# Nanobody edits against a membrane lipoprotein

The target is a membrane lipoprotein, or possibly one domain of it: MFKRLILFLSICMLLSGCGHEEGDLFILKETTQGSDTIDSYQAAIKEAKTDGTFDVDGDYINTLFKGDTVMYIKEDKNKGYTQVQMMDGLDEDTKWWIPSDIFEKVIKKK

The starting binder is a nanobody (VHH): QVQLQESGGGLVQPGGSLRLSCAASGRTEGIDSMSWFRQAPGKEREFVAVAQVLPNMKFYADSVQGRFTVSRDDAKNTVYLQMNSLKPEDTAVYYCAIRIRLPSGEFEEYWGQGTQVTVSS

Structure prediction before any mutation:
């Protein structure tokens, strides 16, 4: 009885700080970029390391604007990228990948 | 329309440190990135570091990764390059550059005149 209660409280404490669930809604508090694939974003980073140019308007990179609503879809934890779906604007219903550390910095709960 | 003022270059011994500064003035609305390049005698100009504004990311050439740190002060429109563990191979003229995104969506680049960094015994 006590052991199960203590384990339950420990799990609840860990889970209260857990990541996101599919369908969670956020507002972008900063403009950022997303890519059609993780590979596209990684290629943009590699290019910037070579010549200092991060392509903010490339064929496979899109600008996601401050104030837009996004829905969390999933995270690729191995590569460290989060996929979102745009819920408003001209890009409504499209999906984009963002580095997970950037995603966490630029969102706030809706 | 944009003026870049570089400072902080000089002579330093191997293993030493220097901090470069570059202040942008004039029509600086729309700064997209602030960066450092260098050119050693007889070599082509090469990328060193960039502070990208959006996304807020920093990128470094492999040859300086872990030794150099780029930073910016947005209130002053100033970019810095902290150079640690300097090597003779880091001897070059260092150039500041900014990229500005115009309302049209086009980019303009502006370059400083360069500051000499010499790493020698």
């Amino acid at each position: 009885m006590f052991k199960r209660l203590i384990l339950f409280l420990s799990i609840c404490m860990l889970l209260s700080g857990c990541g996101h669930e599919e369908g969670d809604l956020f507002i972008l508090k900063e403009t950022t970029q997303g890519s059609d694939t993780i590979d596209s974003y990684q290629a943009a980073i590699k290019e910037a390391k070579t010549d200092g140019t991060f392509d903010v308007d490339g064929d496979y990179i899109n600008t996601l604007f401050k104030g837009d609503t996004v829905m969390y879809i999933k995270e690729d934890k191995n590569k460290g990228y989060t996929q979102v779906q745009m819920m408003d604007g001209l890009d409504e219903d499209t999906k984009w990948w963002i580095p997970s550390d950037i995603f966490e910095k630029v969102i706030k709960k809706k | 329309q944009v003026q870049l003022q570089e400072s902080g270059g000089g002579l330093v011994q191997p293993g030493g440190s220097l901090r470069l500064s570059c202040a942008a003035s004039g029509r600086t609305e729309g700064i997209d990135s602030m960066s450092w390049f260098r050119q050693a005698p007889g070599k082509e100009r090469e990328f060193v570091a960039v502070a990208q504004v959006l996304p807020n990311m920093k990128f470094y050439a492999d040859s300086v990764q872990g030794r150099f740190t780029v930073s910016r002060d947005d209130a002053k429109n100033t970019v810095y390059l902290q150079m640690n563990s300097l090597k003779p191979e880091d001897t070059a003229v260092y150039y500041c550059a900014i990229r500005i995104r115009l309302p049209s969506g086009e980019f303009e680049e502006y370059w400083g005149q360069g500051t000499q960094v010499t790493v020698s015994s």

The site centers on a target loop from Gly52 to Asp57, alongside helical residues Ile45 to Asp51. Binder framework residue Phe47 lies against target Lys49 through Gly52, while CDR2 reaches target Thr31, Ile45, Phe54 and Ile102. From CDR3, Arg99 hydrogen-bonds to the backbone of target Phe54, and Arg101 forms a salt bridge with target Asp57. Numbering is sequential along each chain and follows no antibody scheme.

All complexes here are models, and the binding outcomes drawn from them are predicted rather than measured. Each variant is compared with the template, the best design up to that point.

## F59L

Binder Phe59, in CDR2, packs against target Ile45, Ala48, Lys49 and Phe54. With leucine there, the variant ranks about level, and the template stays. Leu59 keeps only Ile45 and Lys49, but binder Met57 picks up target Phe54, and binder Asp62 forms a salt bridge with Lys49. These gains may offset the missing ring.

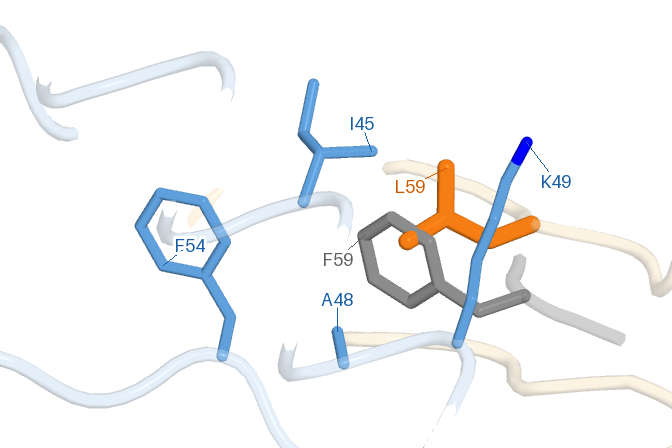
F59L beside target Ile45, Ala48, Lys49 and Phe54, with the old side chain gray, the new one orange and target residues blue. In every panel, a dashed line is a polar contact in that particular model; the text goes by what most predictions agree on, which may be fewer bonds.

## F107W

Binder Phe107, in CDR3, rests on target Val56. Tryptophan underperforms in silico. The larger ring leaves Val56 and only grazes target Asp57, and binder Arg99 loses its backbone hydrogen bond. In this template, the indole seems to give up a hydrophobic contact without finding another.

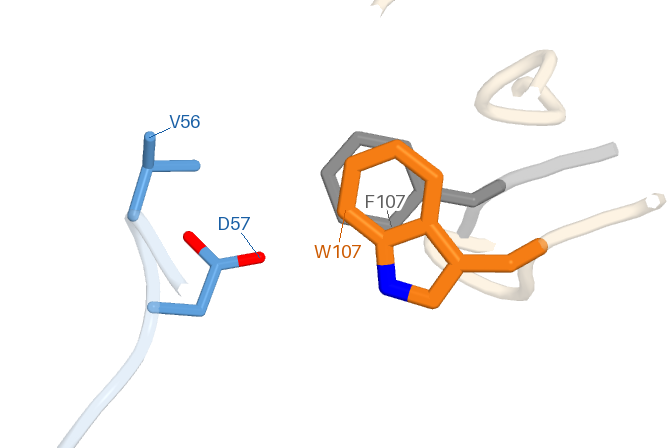
F107W with target Val56 and Asp57.

## F59W

This edit enlarges the binder ring that lies on target Ile45, Ala48, Lys49 and Phe54. The variant ranks lower. Trp59 reaches the same residues, while binder Met57 loses Ile45. Crowding is possible, but the same loss accompanies F59L, so the contacts do not explain the drop.

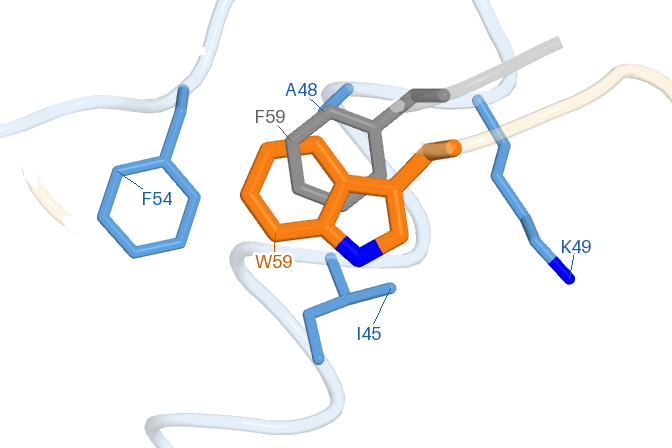
F59W with target Ile45, Ala48, Lys49 and Phe54.

## D32E

Binder Asp32, in CDR1, only brushes target Val56. Lengthening it to glutamate comes out behind in the prediction. Glu32 has no lasting target contact, and the binder loses its Met57 contact with target Ile45 and its Phe59 contact with target Lys49. The backbone of target Phe54 now bonds to binder Gln52 instead of Arg99, suggesting that the cost comes from a shifted fit.

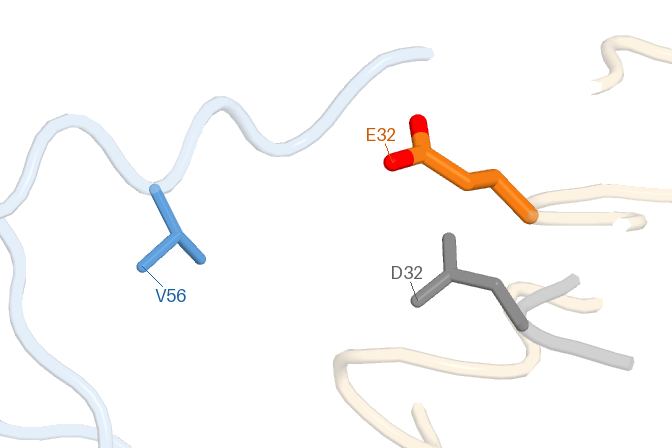
D32E near target Val56.

## D32L

Leucine replaces the same binder aspartate at the edge of target Val56. This variant underperforms in silico. Leu32 does pack on Val56, as suits two aliphatic side chains, but binder Arg99 loses its backbone hydrogen bond. The added packing may not repay that loss here.

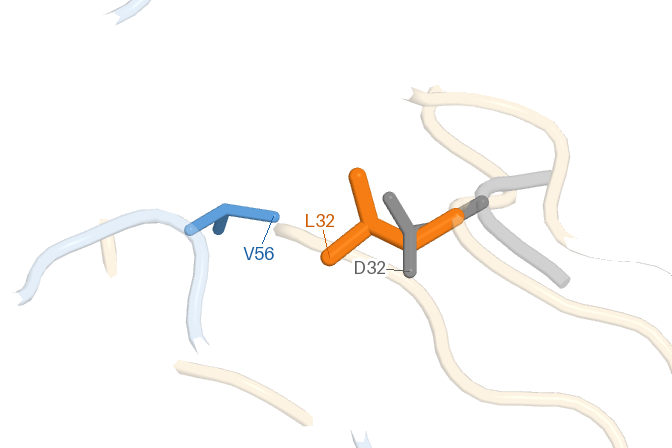
D32L near target Val56.

## D32Y and M57R

Tyrosine replaces binder Asp32, near target Val56, and arginine replaces CDR2 residue Met57, which packs on target Ile45 and Ile102. The pair ranks far lower, and the model cannot place the binder reliably. A charge between isoleucines is plausibly costly, but the two effects cannot be separated.

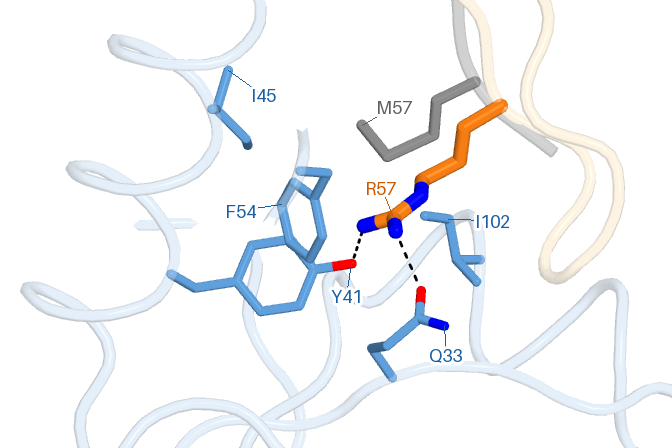
M57R with target Gln33, Tyr41, Ile45, Phe54 and Ile102.

## M57S

Here binder Met57 alone changes, putting serine opposite target Ile45 and Ile102. The variant falls far behind in the prediction, with no dependable binding geometry. Serine is short and polar, so the likely cause is lost hydrophobic cover for this patch.

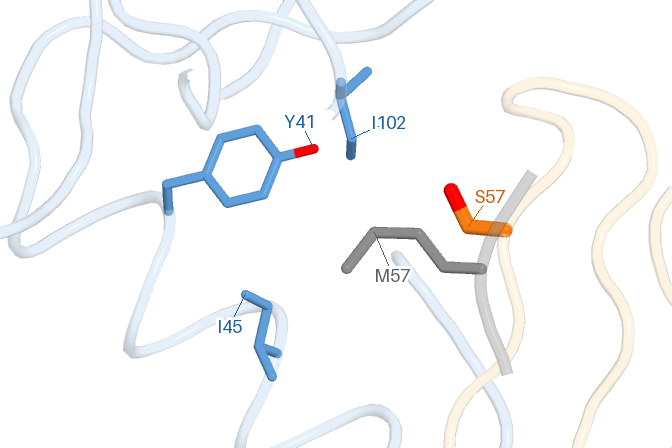
M57S with target Tyr41, Ile45 and Ile102.

## F59Y

This edit adds a hydroxyl to binder Phe59, which sits against target Ile45, Ala48, Lys49 and Phe54. It ranks far lower and yields no trustworthy complex. The hydroxyl may lack room or a hydrogen-bonding partner, though there are no contacts to confirm this.

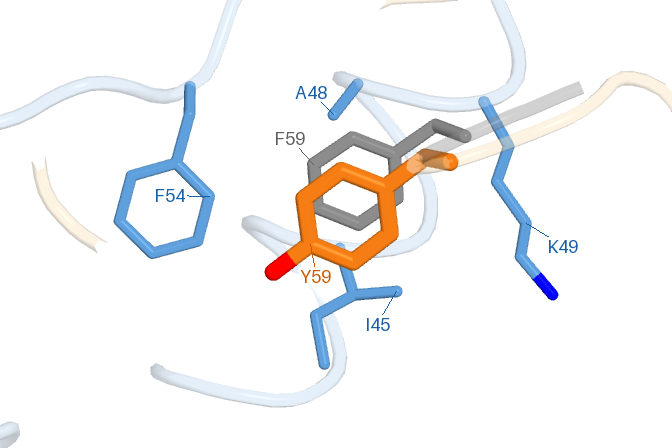
F59Y with target Ile45, Ala48, Lys49 and Phe54.

## F107Q

Glutamine replaces the binder phenylalanine resting on target Val56. In silico, it underperforms. Gln107 makes no stable contact, and binder Arg99 moves its hydrogen bond from target Phe54 to Thr53. As with tryptophan, leaving Val56 appears costly in this template.

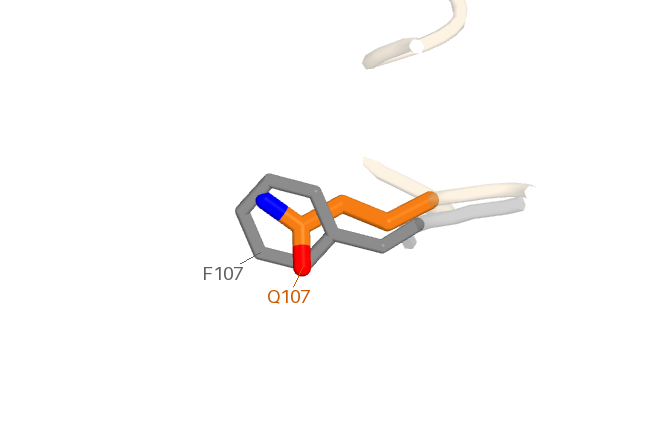
F107Q, with the old binder overlaid on the new pose and no target residue near enough to draw.

## F59L and F107W

These edits together replace binder Phe59, on the target helix and Phe54, and binder Phe107, on target Val56. The variant ranks higher and becomes the template, although neither edit helps alone.

Leu59 holds target Ile45 and Lys49, while Trp107 has no consistent contact. The gains lie elsewhere: binder Asp32 and Ser33 hydrogen-bond to target Thr53, and framework Phe37 packs on target Gly52. The pair seems to reseat the binder around this loop. Arg99 again loses its backbone bond, so that bond is not essential to a higher rank.

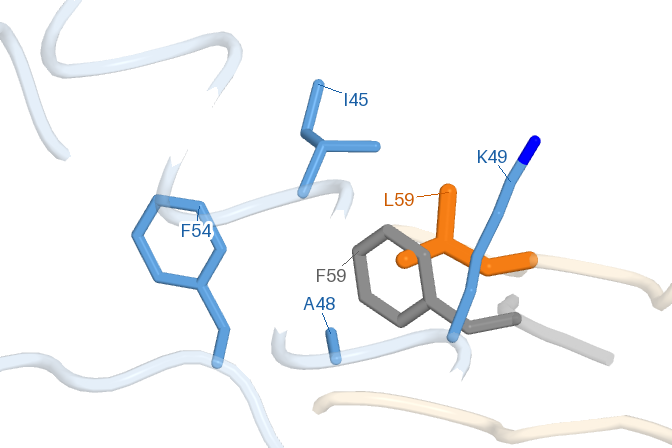
F59L with target Ile45, Ala48, Lys49 and Phe54.

## L54V and L59F

Binder Leu54, in CDR2, lies along target Thr31, Thr32 and Gln33, and Leu59 touches target Ile45 and Lys49. Shortening the first to valine and restoring phenylalanine at the second comes out behind in the prediction. Val54 keeps the same partners, and Phe59 trades Lys49 for target Ala48 and Phe54. The newly gained Thr53 bonds and Gly52 packing disappear, which probably explains the drop, though neither edit is isolated.

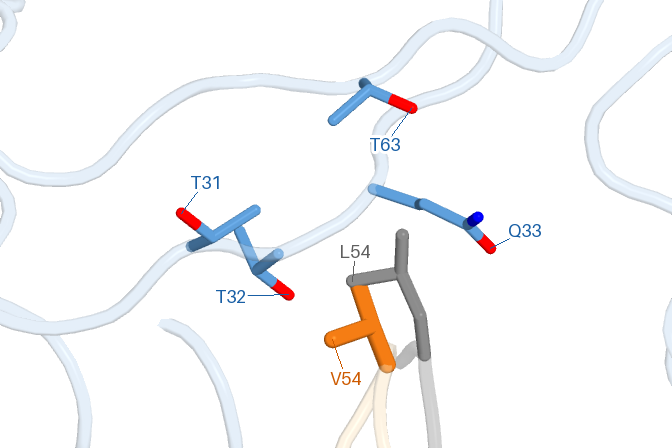
L54V with target Thr31, Thr32, Gln33 and Thr63.

## S33N

Binder Ser33, in CDR1, packs on target Thr53 and hydrogen-bonds to it and to the Gly52 backbone. Asparagine ranks lower. It keeps the hydrogen bonds but not the packing, and binder Asp32 and Gln52 lose their own bonds to Thr53. The larger amide probably disturbs its neighbors in a tight space.

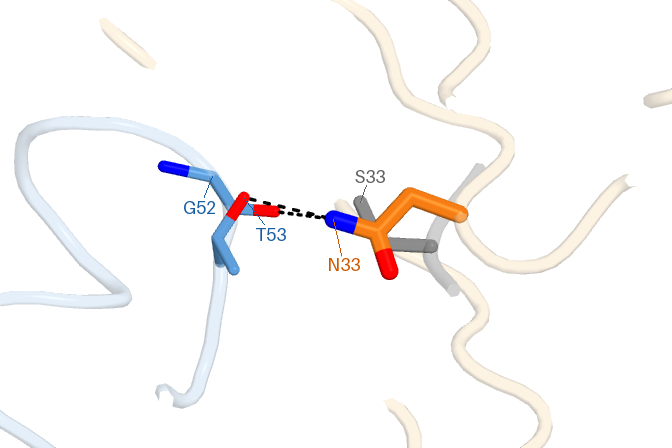
S33N with target Gly52 and Thr53.

## M57D

In this template, binder Met57 packs on target Phe54. Aspartate underperforms by a wide margin in silico, and no convincing pose emerges. A carboxylate is costly to bury against a hydrophobic surface, which fits the serine and arginine variants at this position.

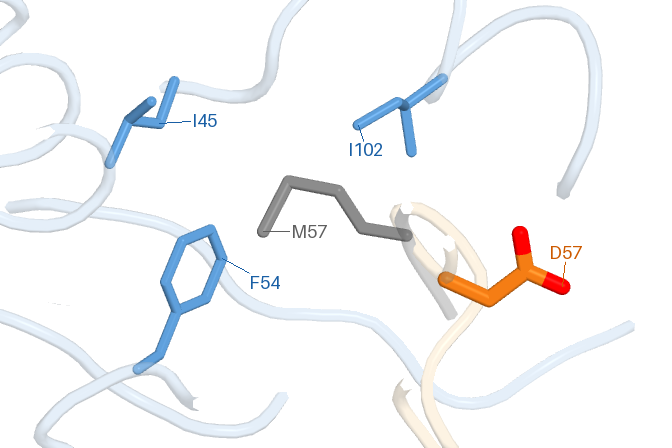
M57D with target Ile45, Phe54 and Ile102.

## D32Y and L59F

Binder Asp32, now bonded to target Thr53, becomes tyrosine, and Leu59, on target Ile45 and Lys49, returns to phenylalanine. The variant ranks far lower. Tyr32 packs on target Thr53 and Val56 and bonds to the Val56 backbone, while Phe59 regains Ala48 and Phe54 but leaves Lys49. However, binder Gln52 loses Thr53 and Phe37 loses Gly52. Either ring could be displacing the binder from the loop.

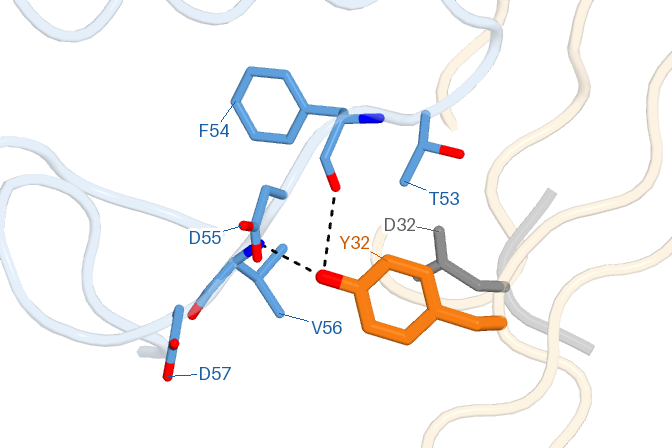
D32Y with target Thr53, Phe54, Asp55, Val56 and Asp57.

## D32E on the F59L/F107W template

Glutamate replaces binder Asp32, this time with its hydrogen bond to target Thr53 in place. The variant comes out ahead in the prediction and becomes the template. Glu32 only skims target Val56, while binder Ser35 gains packing on target Gly52 and binder Leu54 withdraws from target Thr32 and Gln33. The contacts offer little explanation. Since the same edit hurts the starting design, its value seems to depend on how the binder is seated.

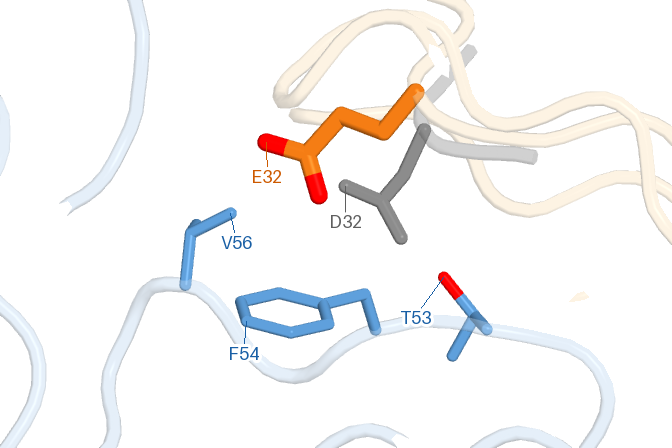
D32E with target Thr53, Phe54 and Val56.

## S35M and V50D

Binder Ser35 and Val50 both pack on target Gly52. Changing them to methionine and aspartate ranks far lower and leaves the pose uncertain. Glycine allows a close approach that a long side chain could block, and the new aspartate could be repelled by target Asp51. Either edit may be responsible.

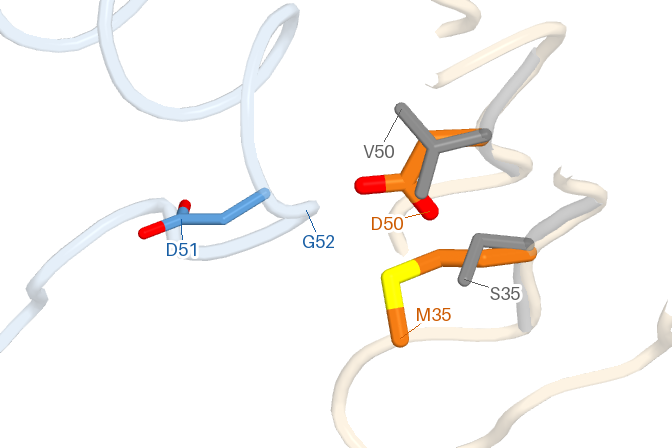
S35M and V50D with target Asp51 and Gly52.

## K58T

Binder Lys58, in CDR2, has no persistent contact with the target. Threonine ties in the prediction, so the template keeps lysine. Thr58 makes no contact either, consistent with a side chain outside the interface.

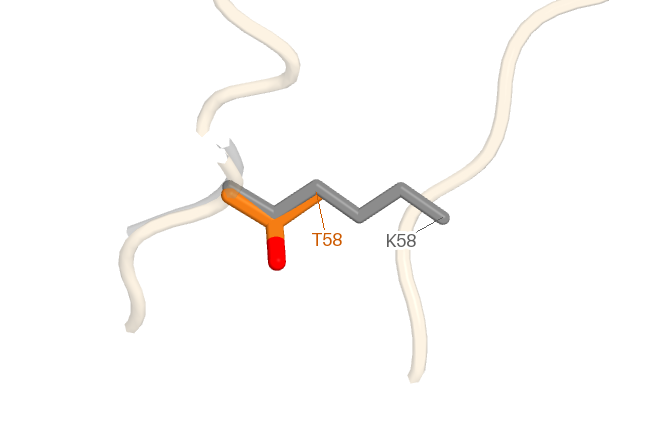
K58T, with no target residue close enough to show.

## S33M and S35R

Binder Ser33 bonds to and packs on target Thr53, and Ser35 touches target Gly52. With methionine and arginine in their places, the variant falls far behind in the prediction. Met33 retains the packing and Arg35 bonds to Thr53 while touching Gly52. But binder Phe37 and Val50 lose Gly52, and Gln52 loses its Thr53 bond. Together, the long side chains probably wedge the surfaces apart.

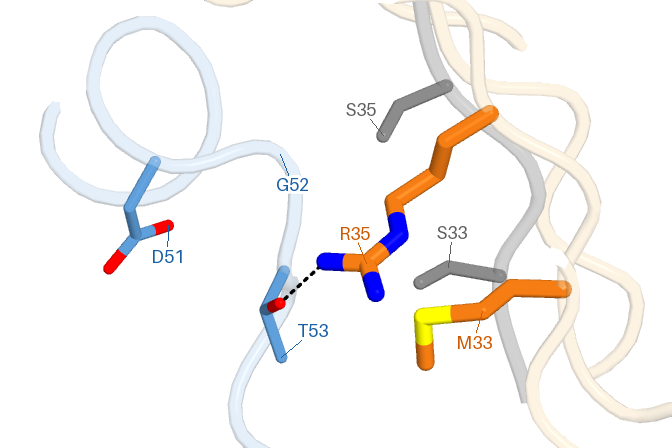
S33M and S35R with target Asp51, Gly52 and Thr53.

## L54S

Binder Leu54 now packs only on target Thr31. Serine outperforms it in silico and is carried forward. Ser54 hydrogen-bonds to the Thr31 backbone and to target Gln33, while binder Met57 shifts from target Phe54 to Tyr41. This stretch of the target is polar, so a small hydroxyl likely suits it better than leucine or valine.

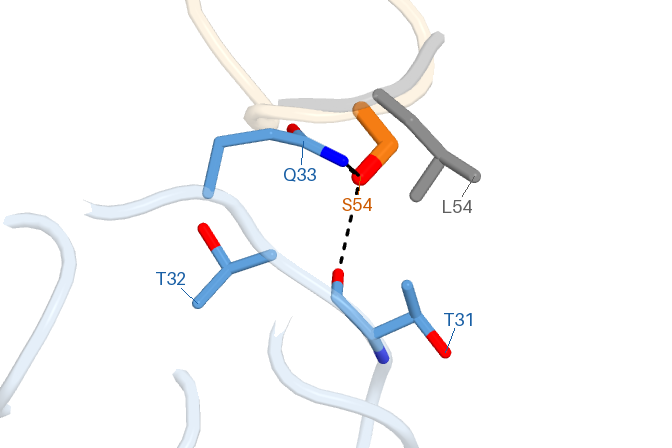
L54S with target Thr31, Thr32 and Gln33.

## The resulting design

The best design carries D32E, L54S, F59L and F107W. It ranks far higher than the start, and its modeled interface is confident.

Its sequence is: QVQLQESGGGLVQPGGSLRLSCAASGRTEGIESMSWFRQAPGKEREFVAVAQVSPNMKLYADSVQGRFTVSRDDAKNTVYLQMNSLKPEDTAVYYCAIRIRLPSGEWEEYWGQGTQVTVSS

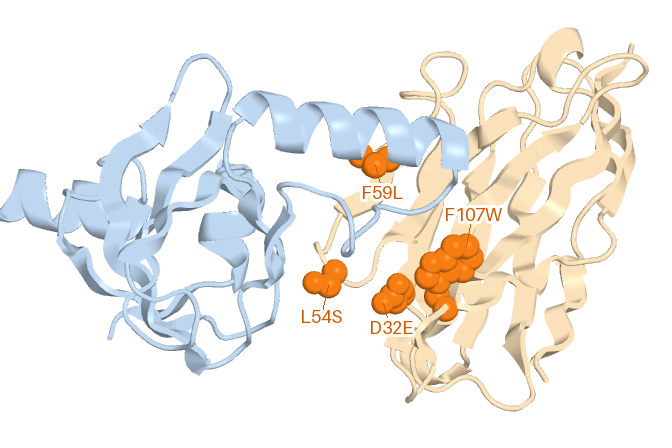
The final complex, with the target pale blue, the binder pale orange and side chains that differ from the start as orange spheres.

## What the predictions favor

The predictions favor a close fit around target Gly52 and Thr53. Small serines at binder positions 33 and 35 appear to let Phe37, Phe47 and Val50 reach Gly52, and let Gln52 bond to Thr53 and the Phe54 backbone. Every variant that enlarges either serine ranks lower.

The target's hydrophobic patch of Tyr41, Ile45 and Ile102 favors methionine at binder 57 over the polar and charged replacements tried. Next to it, leucine at binder 59 covers target Ile45 and Lys49, while tryptophan and tyrosine are disfavored. Target Thr31 and Gln33 favor a small hydrogen-bonding side chain at binder 54. Binder Arg101 retains its salt bridge to target Asp57, though no variant tests it.

Leu59 and Trp107 are best kept together, and Glu32 is favored only with that pair present. Added contact at an edited residue is a poor guide on its own: the predictions disfavor bulk that costs neighboring residues their hold on target Gly52 and Thr53.